Target, allophanate hydrolase subunit 1 from Neobacillus bataviensis (possibly one domain of it): MTMIEIKSLGDVAIQVSFGNQINEEIQREIQRFITGLKKAKIKGIIEWVPAYCTVVIYYQPEVISYHVLEKILKSNLFCR

Starting binder, an antibody Fv: VH: EVQLVESGGGLVQPGGSLRLSCAASGFTDDFYVMHWVRQAPGKGLEWVASIYPDVDETYYADSVKGRFTISADTSKNTAYLQMNSLRAEDTAVYYCARESLIDPSPYWGQGTLVTVSS VL: DIQMTQSPSSLSASVGDRVTITCRASQSIGNYLAWYQQKPGKAPKLLIYSASNLRSGVPSRFSGSRSGTDFTLTISSLQPEDFATYYCQQMYSRPYTFGQGTKVEIK

Predicted complex (target, then binder):
Amino acid sequence: MTMIEIKSLGDVAIQVSFGNQINEEIQREIQRFITGLKKAKIKGIIEWVPAYCTVVIYYQPEVISYHVLEKILKSNLFCR
Amino acid sequence: EVQLVESGGGLVQPGGSLRLSCAASGFTDDFYVMHWVRQAPGKGLEWVASIYPDVDETYYADSVKGRFTISADTSKNTAYLQMNSLRAEDTAVYYCARESLIDPSPYWGQGTLVTVSS
Amino acid sequence: DIQMTQSPSSLSASVGDRVTITCRASQSIGNYLAWYQQKPGKAPKLLIYSASNLRSGVPSRFSGSRSGTDFTLTISSLQPEDFATYYCQQMYSRPYTFGQGTKVEIK
């Protein structure tokens, strides 16, 4: 499992970073992470936008706080 | 099977204090919110407080802010409501509810009666 | 605060009737709405969550729907055990407010 980093992007998005270089392993990790998002049906998530090394997740802070969402995303549900 | 059991209700004088407990068993969710909801005799339902135990985030209705404190002991699967400076209008059946953050579906306990009377 | 205006406040109906109860939210709440049934002396029982999802074990005669900020609970064929008070609750924004309730009486 590649170590992930999570940061807020303004008030309504979270950025999950899987690395700083494009490679096949990172792309597979991003696909597994996205599959996890689809299955989990987390309260308050609106959508997500994958890129080469990141996934940006848009959410409703009135429904779920950044700290709660960060903890879910760092859990075994998504990190294996 | 899942179960929520409230306890700690009773008769108390105005200005007094009570501590309610909500013991959970059988739940397998890792990410949840605990709520307290009350119902005065013959009246509707009123949300009182919520806690996100994993991050210790708490929220209160304006009617109880500064008087009530919600807390949780995740090792005992138990949430608490410390009620101070009780008033006659706090008289109600107090229910706890547990809401999973993954595919949300709330579950309710059976309630505990609090009576605030001289 | 988001107000939930529930109607009617009470109704009487016969066994077999189709019953409709409405909740209107004072602002958009998406699908963050639950319906509860409460019988005298008992805790509320969840019927519908996320506006339209039937809770496991709830009879299929119960259904929920949404049109904008208007939410509807429908009982397709009323049964004697459906005598109860019904509440809606928004779960979008704190305080998580309830409708005032609808008492359903069987003729």
């Amino acid at each position: 499992m590649t170590m992930i980093e999570i940061k807020s992007l303004g008030d309504v998005a979270i950025q999950v970073s899987f690395g700083n270089q494009i490679n096949e392993e990172i792309q597979r990790e991003i696909q597994r992470f996205i599959t996890g998002l689809k299955k989990a049906k987390i309260k308050g998530i609106i959508e997500w936008v994958p890129a080469y090394c990141t996934v940006v997740i848009y959410y409703q802070p009135e429904v779920i706080s950044y700290h709660v969402l960060e903890k879910i995303l760092k859990s075994n549900l998504f990190c294996r | 099977e899942v179960q929520l059991v409230e306890s700690g209700g009773g008769l108390v004088q105005p200005g007094g204090s009570l501590r309610l407990s909500c013991a959970a068993s059988g739940f397998t969710d890792d990410f949840y919110v605990m709520h307290w909801v009350r119902q005065a005799p013959g009246k509707g339902l009123e949300w009182v407080a919520s806690i996100y135990p994993d991050v210790d985030e708490t929220y209160y209705a304006d009617s109880v802010k500064g008087r009530f404190t919600i807390s949780a002991d995740t090792s005992k699967n138990t949430a608490y409501l410390q009620m101070n400076s009780l008033r006659a209008e706090d008289t109600a059946v107090y229910y706890c509810a547990r809401e999973s953050l993954i595919d949300p579906s709330p579950y309710w306990g059976q309630g505990t009666l609090v009576t605030v009377s001289s | 605060d988001i107000q939930m205006t529930q109607s009617p406040s009470s109704l009487s109906a016969s066994v077999g009737d189709r019953v409709t109860i409405t909740c209107r939210a004072s602002q958009s709440i998406g699908n963050y709405l639950a319906w509860y049934q409460q019988k005298p002396g008992k805790a509320p029982k969840l019927l519908i969550y996320s506006a339209s999802n039937l809770r496991s074990g709830v009879p299929s005669r119960f259904s929920g729907s949404r049109s904008g900020t208007d939410f509807t609970l429908t009982i397709s064929s009323l049964q004697p055990e459906d005598f109860a008070t019904y509440y809606c609750q928004q779960m979008y924004s704190r305080p998580y407010t309830f409708g005032q309730g609808t008492k359903v009486e069987i003729k």

The target site combines helix residues Ala40, His67, Val68, Lys71 and Ile72 with loop residues Lys41 to Gly44, Gln60, Glu62 to Ser65, Ser75 and Leu77. Binder residues are marked heavy-chain or light-chain and numbered sequentially along each chain, not by an antibody numbering scheme.

Every structure and effect here comes from comparing computed interfaces; none is measured. Each mutant is made from, and compared with, the best design so far, called the incumbent.

## Mutant 1

Problem: Heavy-chain Phe31 packs against target Lys71, Ile72 and Ser75, and heavy-chain Ile102 against target Ala40, Ile72 and Leu77. Heavy-chain Tyr52 rests on target Val68, and heavy-chain Asp54 makes a backbone hydrogen bond with target Lys71. Do Phe31Met, Tyr52Trp, Asp54Ile and Ile102Thr together strengthen binding?

Solution: No, predicted binding gets far weaker, and no reliable pose emerges. Reshaping so much of the contact around the target helix may spoil the fit, but no single mutation can be blamed.

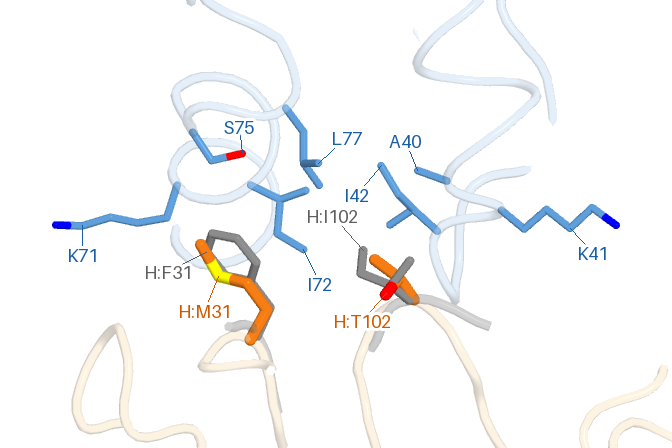
Heavy-chain Ile102Thr and Phe31Met near target Ala40, Lys71, Ile72 and Leu77, with old side chains gray, new ones orange and target residues blue. These views use one predicted model apiece and draw its polar contacts as dashes; the discussion ignores those that don't recur across predictions.

## Mutant 2

Problem: Heavy-chain Phe31 and Ile102 flank target Ile72. Light-chain Tyr32 hydrogen-bonds to the backbone of target Gly44 and packs on Val63, while light-chain Tyr92 grazes target Gln60, Glu62 and Val63. Do heavy-chain Phe31Leu and Ile102Tyr, with light-chain Tyr32Arg and Tyr92Phe, weaken binding?

Solution: Yes, by a large predicted margin. The binder cannot be placed with confidence, so the cause is uncertain; lost aromatic packing and crowding at heavy-chain 102 are both possible.

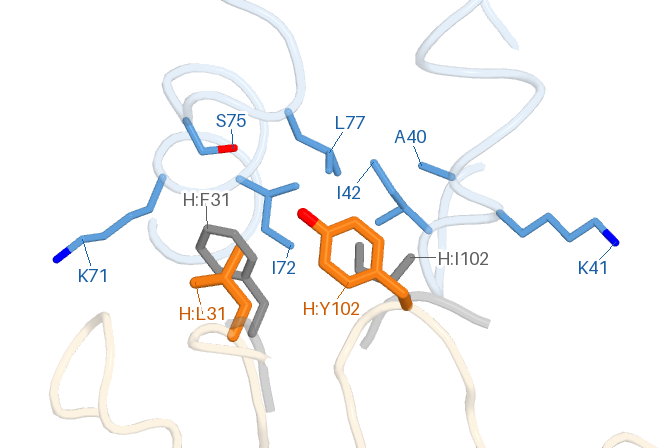
Heavy-chain Ile102Tyr and Phe31Leu, overlaid on the incumbent's pose, near target Ala40, Ile72, Ser75 and Leu77.

## Mutant 3

Problem: Heavy-chain Ile102, in CDR-H3, sits on the nonpolar patch of target Ala40, Ile72 and Leu77. Does Ile102Met improve binding, or is it a liability?

Solution: Neither; it is predicted to be about neutral, and the incumbent stays. Methionine covers the same patch and adds target Ile42, while light-chain Tyr32 gains a hydrogen bond to target Gln60. However, heavy-chain Leu101 and Pro104 stop packing on target Lys43, and heavy-chain Asp103 loses its backbone hydrogen bond with target Lys41. The gains and losses may cancel.

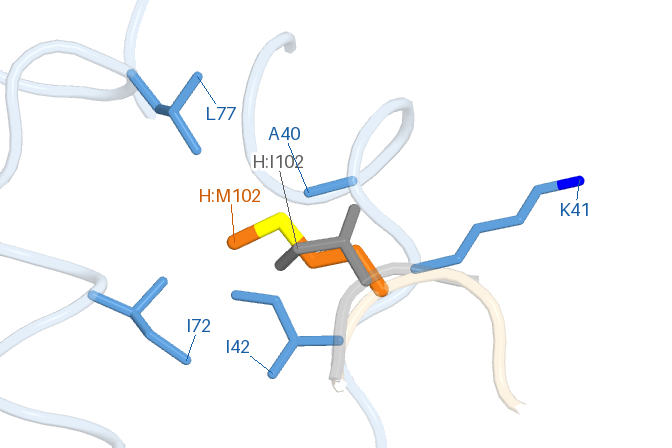
Heavy-chain Ile102Met beside target Ala40, Ile42, Ile72 and Leu77.

## Mutant 4

Problem: Heavy-chain Asp54 contacts target Lys71, and heavy-chain Val55 touches target His67 and Val68. Heavy-chain Leu101 and Pro104 pack on target Lys43, with the leucine also bonding to its backbone and touching target Ile72. Do Asp54Glu, Val55Thr, Leu101Ala and Pro104Ile render the binder less effective?

Solution: Yes, far less effective in the prediction, which yields no trustworthy pose. Alanine would remove most of the leucine's packing surface, though the other mutations could also contribute.

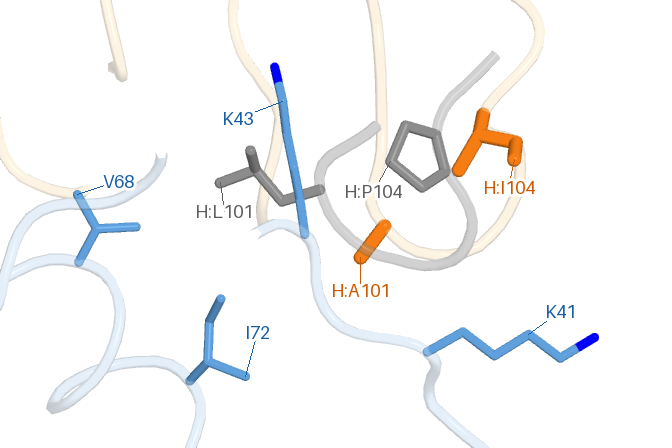
Heavy-chain Leu101Ala and Pro104Ile, overlaid on the incumbent's pose, near target Lys41, Lys43, Val68 and Ile72.

## Mutant 5

Problem: Heavy-chain Ile102 contacts target Ala40, Ile72 and Leu77. Does Ile102Arg strengthen binding?

Solution: No, predicted binding gets far weaker, with no dependable pose. A long, positively charged side chain probably suits this nonpolar patch poorly, especially with target lysines nearby. Since methionine is tolerated, charge seems a likelier problem than length alone.

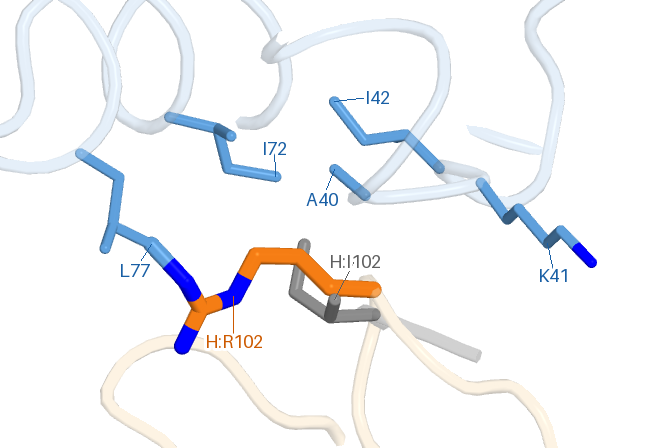
Heavy-chain Ile102Arg near target Ala40, Lys41, Ile72 and Leu77.

## Mutant 6

Problem: Heavy-chain Pro104, in CDR-H3, packs against target Lys43. Does Pro104Gln weaken binding?

Solution: No, it strengthens predicted binding, and this mutant becomes the incumbent. Glutamine keeps the packing and hydrogen-bonds to the backbone of target Lys41. Light-chain Met91 gains a backbone hydrogen bond to target Lys43, and light-chain Tyr92 settles against target Glu62. Heavy-chain Asp103 loses its bond to target Lys41, and heavy-chain Asp54 its packing on target Lys71. Unlike proline, glutamine can donate hydrogen bonds, which likely suits the target loop's exposed backbone.

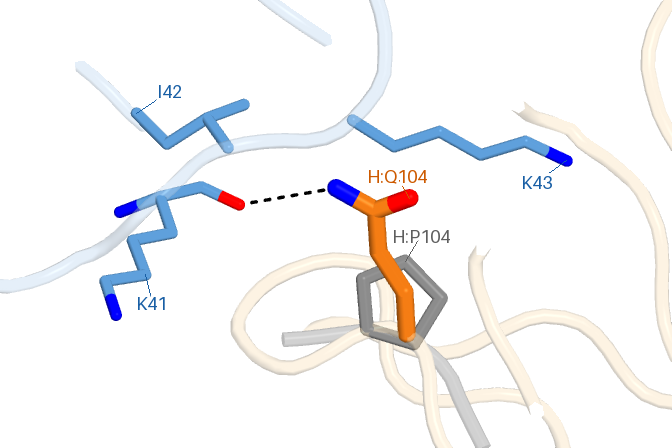
Heavy-chain Pro104Gln beside target Lys41, Ile42 and Lys43.

## Mutant 7

Problem: Heavy-chain Tyr52 packs on target Val68, heavy-chain Glu57 hydrogen-bonds to target Ser65, and heavy-chain Leu101 lies against target Lys43 and Ile72. Light-chain Ser93 brushes target Glu62. Does combining heavy-chain Tyr52Leu, Glu57Lys and Leu101Ile with light-chain Ser93Thr improve binding, or is it a liability?

Solution: It is a large predicted liability, and the pose becomes uncertain. Charge reversal, a lost ring or altered branching could each disturb the fit; this mutant cannot separate them.

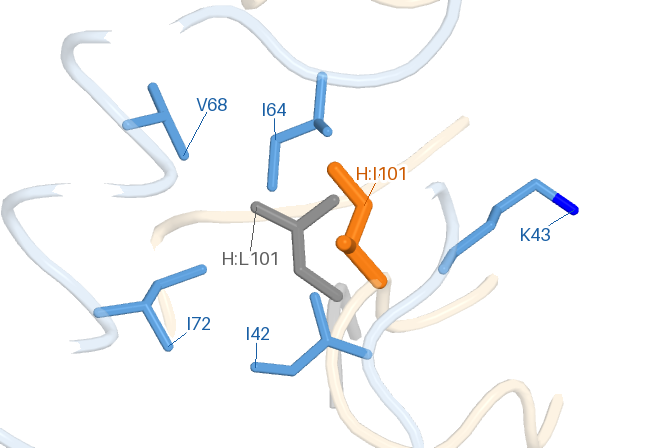
Heavy-chain Leu101Ile near target Lys43, Ile64, Val68 and Ile72.

## Mutant 8

Problem: Heavy-chain Val33 has no steady target contact, heavy-chain Ile102 covers target Ala40, Ile72 and Leu77, and heavy-chain Asp103 only grazes target Ala40. Light-chain Arg94 lightly touches target Glu62. Do heavy-chain Val33Phe, Ile102Val and Asp103Asn, with light-chain Arg94Lys, render the binder less effective?

Solution: No, it is predicted to be more effective, and all four mutations pass into the new incumbent. Heavy-chain Val102 just brushes target Ala40, Lys41 and Ile42, and the other new residues make no lasting contact. Light-chain Tyr96 gains a hydrogen bond to target Lys43. Heavy-chain Phe31 leaves target Lys71, and heavy-chain Val55 leaves target His67 and Val68. The mutated residues' own contacts do not explain the gain; a shift in how the binder sits might.

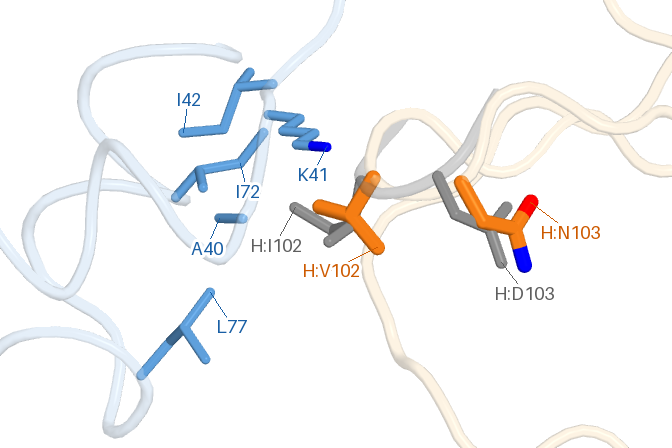
Heavy-chain Ile102Val and Asp103Asn near target Ala40, Lys41, Ile42, Ile72 and Leu77.

## Mutant 9

Problem: Light-chain Tyr92, in CDR-L3, packs on target Glu62 and Val63. Does Tyr92His strengthen binding?

Solution: No, predicted binding stays about the same, and the incumbent remains. Histidine keeps that packing, suggesting that a smaller ring suffices. Elsewhere, the salt bridge that heavy-chain Asp54 forms with target Lys71 in the incumbent disappears without evident cost.

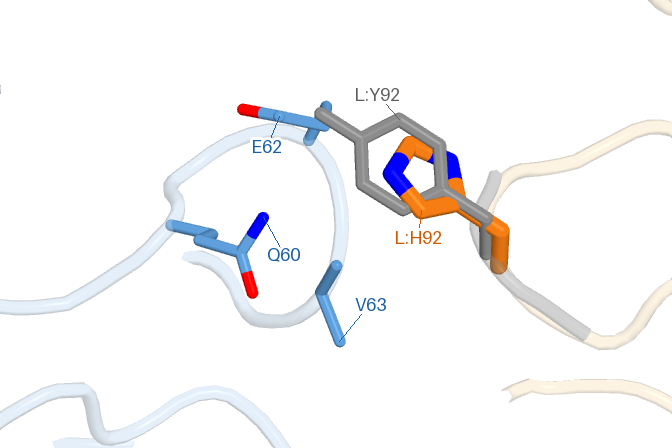
Light-chain Tyr92His beside target Gln60, Glu62 and Val63.

## Mutant 10

Problem: Heavy-chain Asp54 pairs with target Lys71, and heavy-chain Val102 skims target Ala40 to Ile42. Light-chain Tyr92 and Ser93 both pack on target Glu62, the tyrosine also on Val63. Do heavy-chain Asp54Asn and Val102Asn, with light-chain Tyr92His and Ser93Tyr, weaken binding?

Solution: Yes, the prediction says they do. Heavy-chain Asn54 only grazes target Lys71, and heavy-chain Asn102 stays peripheral. Both new light-chain residues keep their packing, and the histidine adds a hydrogen bond to target Glu62. Heavy-chain Phe31, Tyr52 and Glu57 also gain packing, but light-chain Tyr32 loses its bond to the backbone of target Gly44. That loss may matter, though no mutation is singled out.

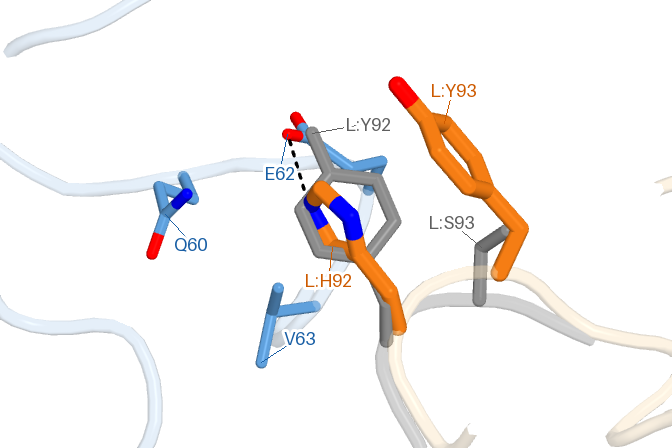
Light-chain Tyr92His and Ser93Tyr beside target Gln60, Glu62 and Val63.

## Mutant 11

Problem: Heavy-chain Leu101 forms a backbone-to-backbone hydrogen bond with target Lys43 and packs on Lys43 and Ile72. Does Leu101Tyr improve binding, or is it a liability?

Solution: It is a large liability for predicted binding. Yet tyrosine keeps those contacts and also reaches target Ile64 and Val68, and heavy-chain Asp54 gains packing on target Lys71. The contacts do not explain the drop. Perhaps the ring crowds this hydrophobic spot or buries its hydroxyl without a partner.

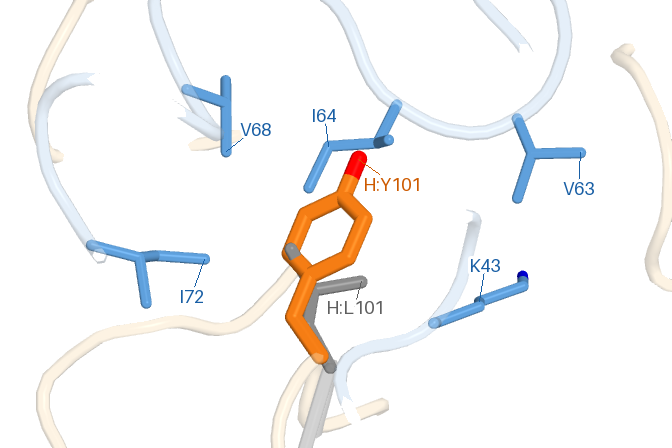
Heavy-chain Leu101Tyr among target Lys43, Ile64, Val68 and Ile72.

## Mutant 12

Problem: Heavy-chain Tyr52, in CDR-H2, rests on target Val68. Does Tyr52Phe render the binder less effective?

Solution: No, it is predicted to be about equally effective, and the incumbent is kept. Phenylalanine packs on the same valine, so the hydroxyl appears dispensable. Heavy-chain Asp54 trades its salt bridge with target Lys71 for simple packing.

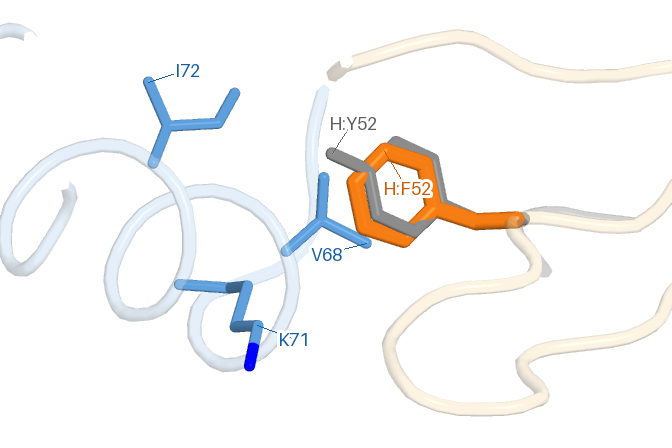
Heavy-chain Tyr52Phe near target Val68, Lys71 and Ile72.

## Mutant 13

Problem: Heavy-chain Asp54 forms a salt bridge with target Lys71. Does Asp54Glu strengthen binding?

Solution: No, predicted binding barely changes, so aspartate stays. The longer glutamate packs on the lysine without bridging to it. The salt bridge probably contributes little, as is common for charge pairs exposed to water.

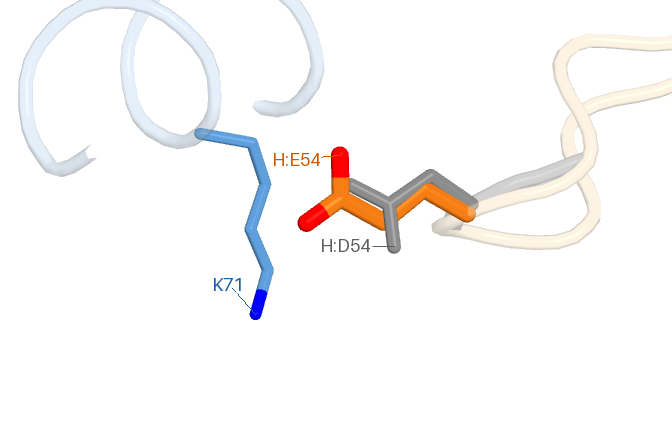
Heavy-chain Asp54Glu beside target Lys71.

## Mutant 14

Problem: Heavy-chain Phe31 packs on target Ile72, Ser75 and Leu77, and heavy-chain Tyr59 grazes target Ser65. Light-chain Tyr32 packs on target Lys43 and Val63 and hydrogen-bonds to target Gln60 and the Gly44 backbone. Light-chain Ser93 touches target Glu62. Do heavy-chain Phe31Tyr and Tyr59Ser, with light-chain Tyr32Trp and Ser93Tyr, weaken binding?

Solution: Yes, predicted binding falls sharply. Heavy-chain Tyr31 retains only target Ser75, and heavy-chain Ser59 has no steady contact. Light-chain Trp32 keeps only its packing on target Lys43, while light-chain Tyr93 adds target Val63. The lost hydrogen bonds and nonpolar packing are plausible causes, in unknown shares.

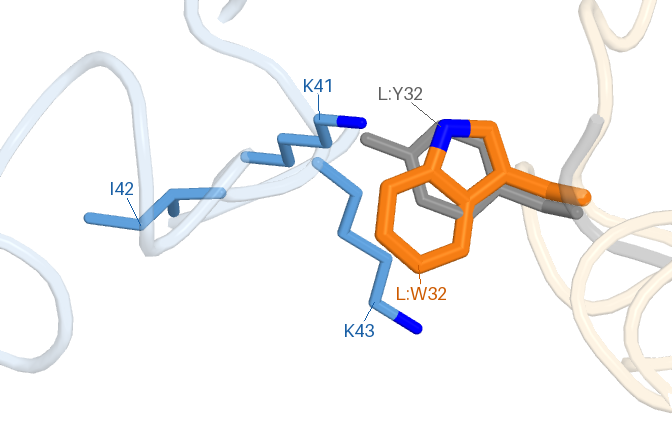
Light-chain Tyr32Trp near target Lys41, Ile42 and Lys43, with the incumbent overlaid on the mutant's pose.

## Mutant 15

Problem: Heavy-chain Phe31 covers target Ile72, Ser75 and Leu77, while heavy-chain Asp54 and Glu57 bond to target Lys71 and Ser65, respectively. Light-chain Tyr92 lies on target Glu62 and Val63. Does combining heavy-chain Phe31Ile, Asp54Asn and Glu57His with light-chain Tyr92Asp improve binding, or is it a liability?

Solution: It is a large predicted liability, leaving no convincing pose. The new aspartate could repel target Glu62, and isoleucine may cover less than phenylalanine, but neither is tested alone.

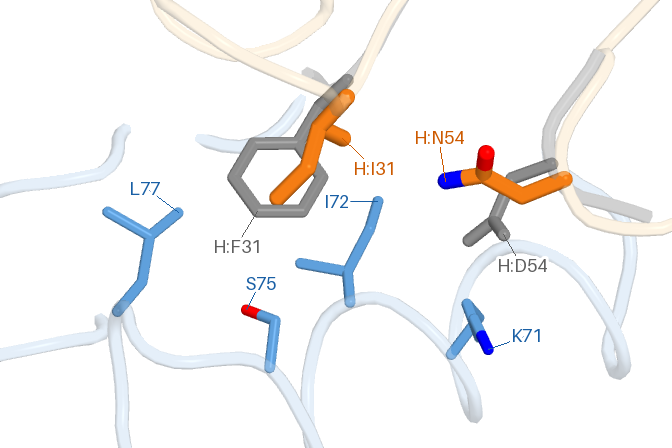
Heavy-chain Phe31Ile and Asp54Asn near target Lys71, Ile72, Ser75 and Leu77.

## The best design

Mutant 8 is best overall, carrying heavy-chain Val33Phe, Ile102Val, Asp103Asn and Pro104Gln with light-chain Arg94Lys. Its predicted binding is far better than the start's, although confidence in the modelled interface is moderate.

Final sequence: VH: EVQLVESGGGLVQPGGSLRLSCAASGFTDDFYFMHWVRQAPGKGLEWVASIYPDVDETYYADSVKGRFTISADTSKNTAYLQMNSLRAEDTAVYYCARESLVNQSPYWGQGTLVTVSS VL: DIQMTQSPSSLSASVGDRVTITCRASQSIGNYLAWYQQKPGKAPKLLIYSASNLRSGVPSRFSGSRSGTDFTLTISSLQPEDFATYYCQQMYSKPYTFGQGTKVEIK

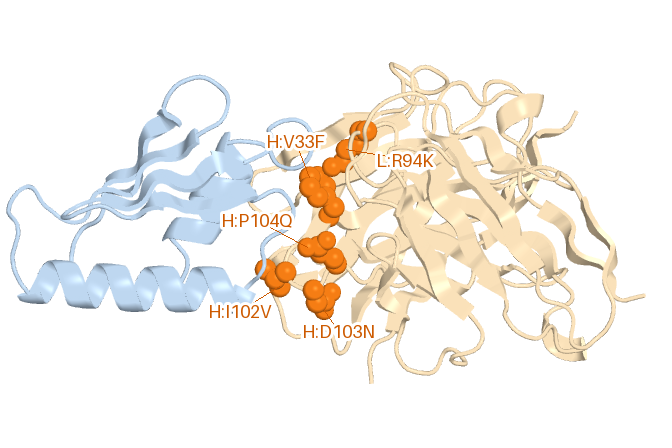
The whole final complex, with the target pale blue, the binder pale orange and side chains that differ from the start as orange spheres.

## What this target wants

The predictions favor a binder that surrounds target Lys43 and bonds to its loop. Heavy-chain Glu99 supplies a salt bridge, heavy-chain Leu101 and light-chain Met91 backbone hydrogen bonds, and light-chain Tyr96 another hydrogen bond. Heavy-chain 104 favors glutamine, which reaches the backbone of target Lys41, over proline. Light-chain Tyr32 links target Gly44 and Gln60 and seems worth keeping, although it is never changed alone.

Around target Val68, Ile72 and Leu77, the predictions favor well-fitted hydrophobic side chains: leucine at heavy-chain 101, tyrosine or phenylalanine at 52, and valine, isoleucine or methionine at 102. Heavy-chain Phe31 and Glu57, the latter bonding to target Ser65, also look worth keeping, on evidence from combined mutations only. Heavy-chain 54 accepts either acidic residue, and light-chain 92 tyrosine or histidine.

The clearest things to avoid are arginine at heavy-chain 102 and tyrosine at heavy-chain 101. Replacing several established contacts at once also fares poorly, and more contacts alone do not ensure stronger predicted binding.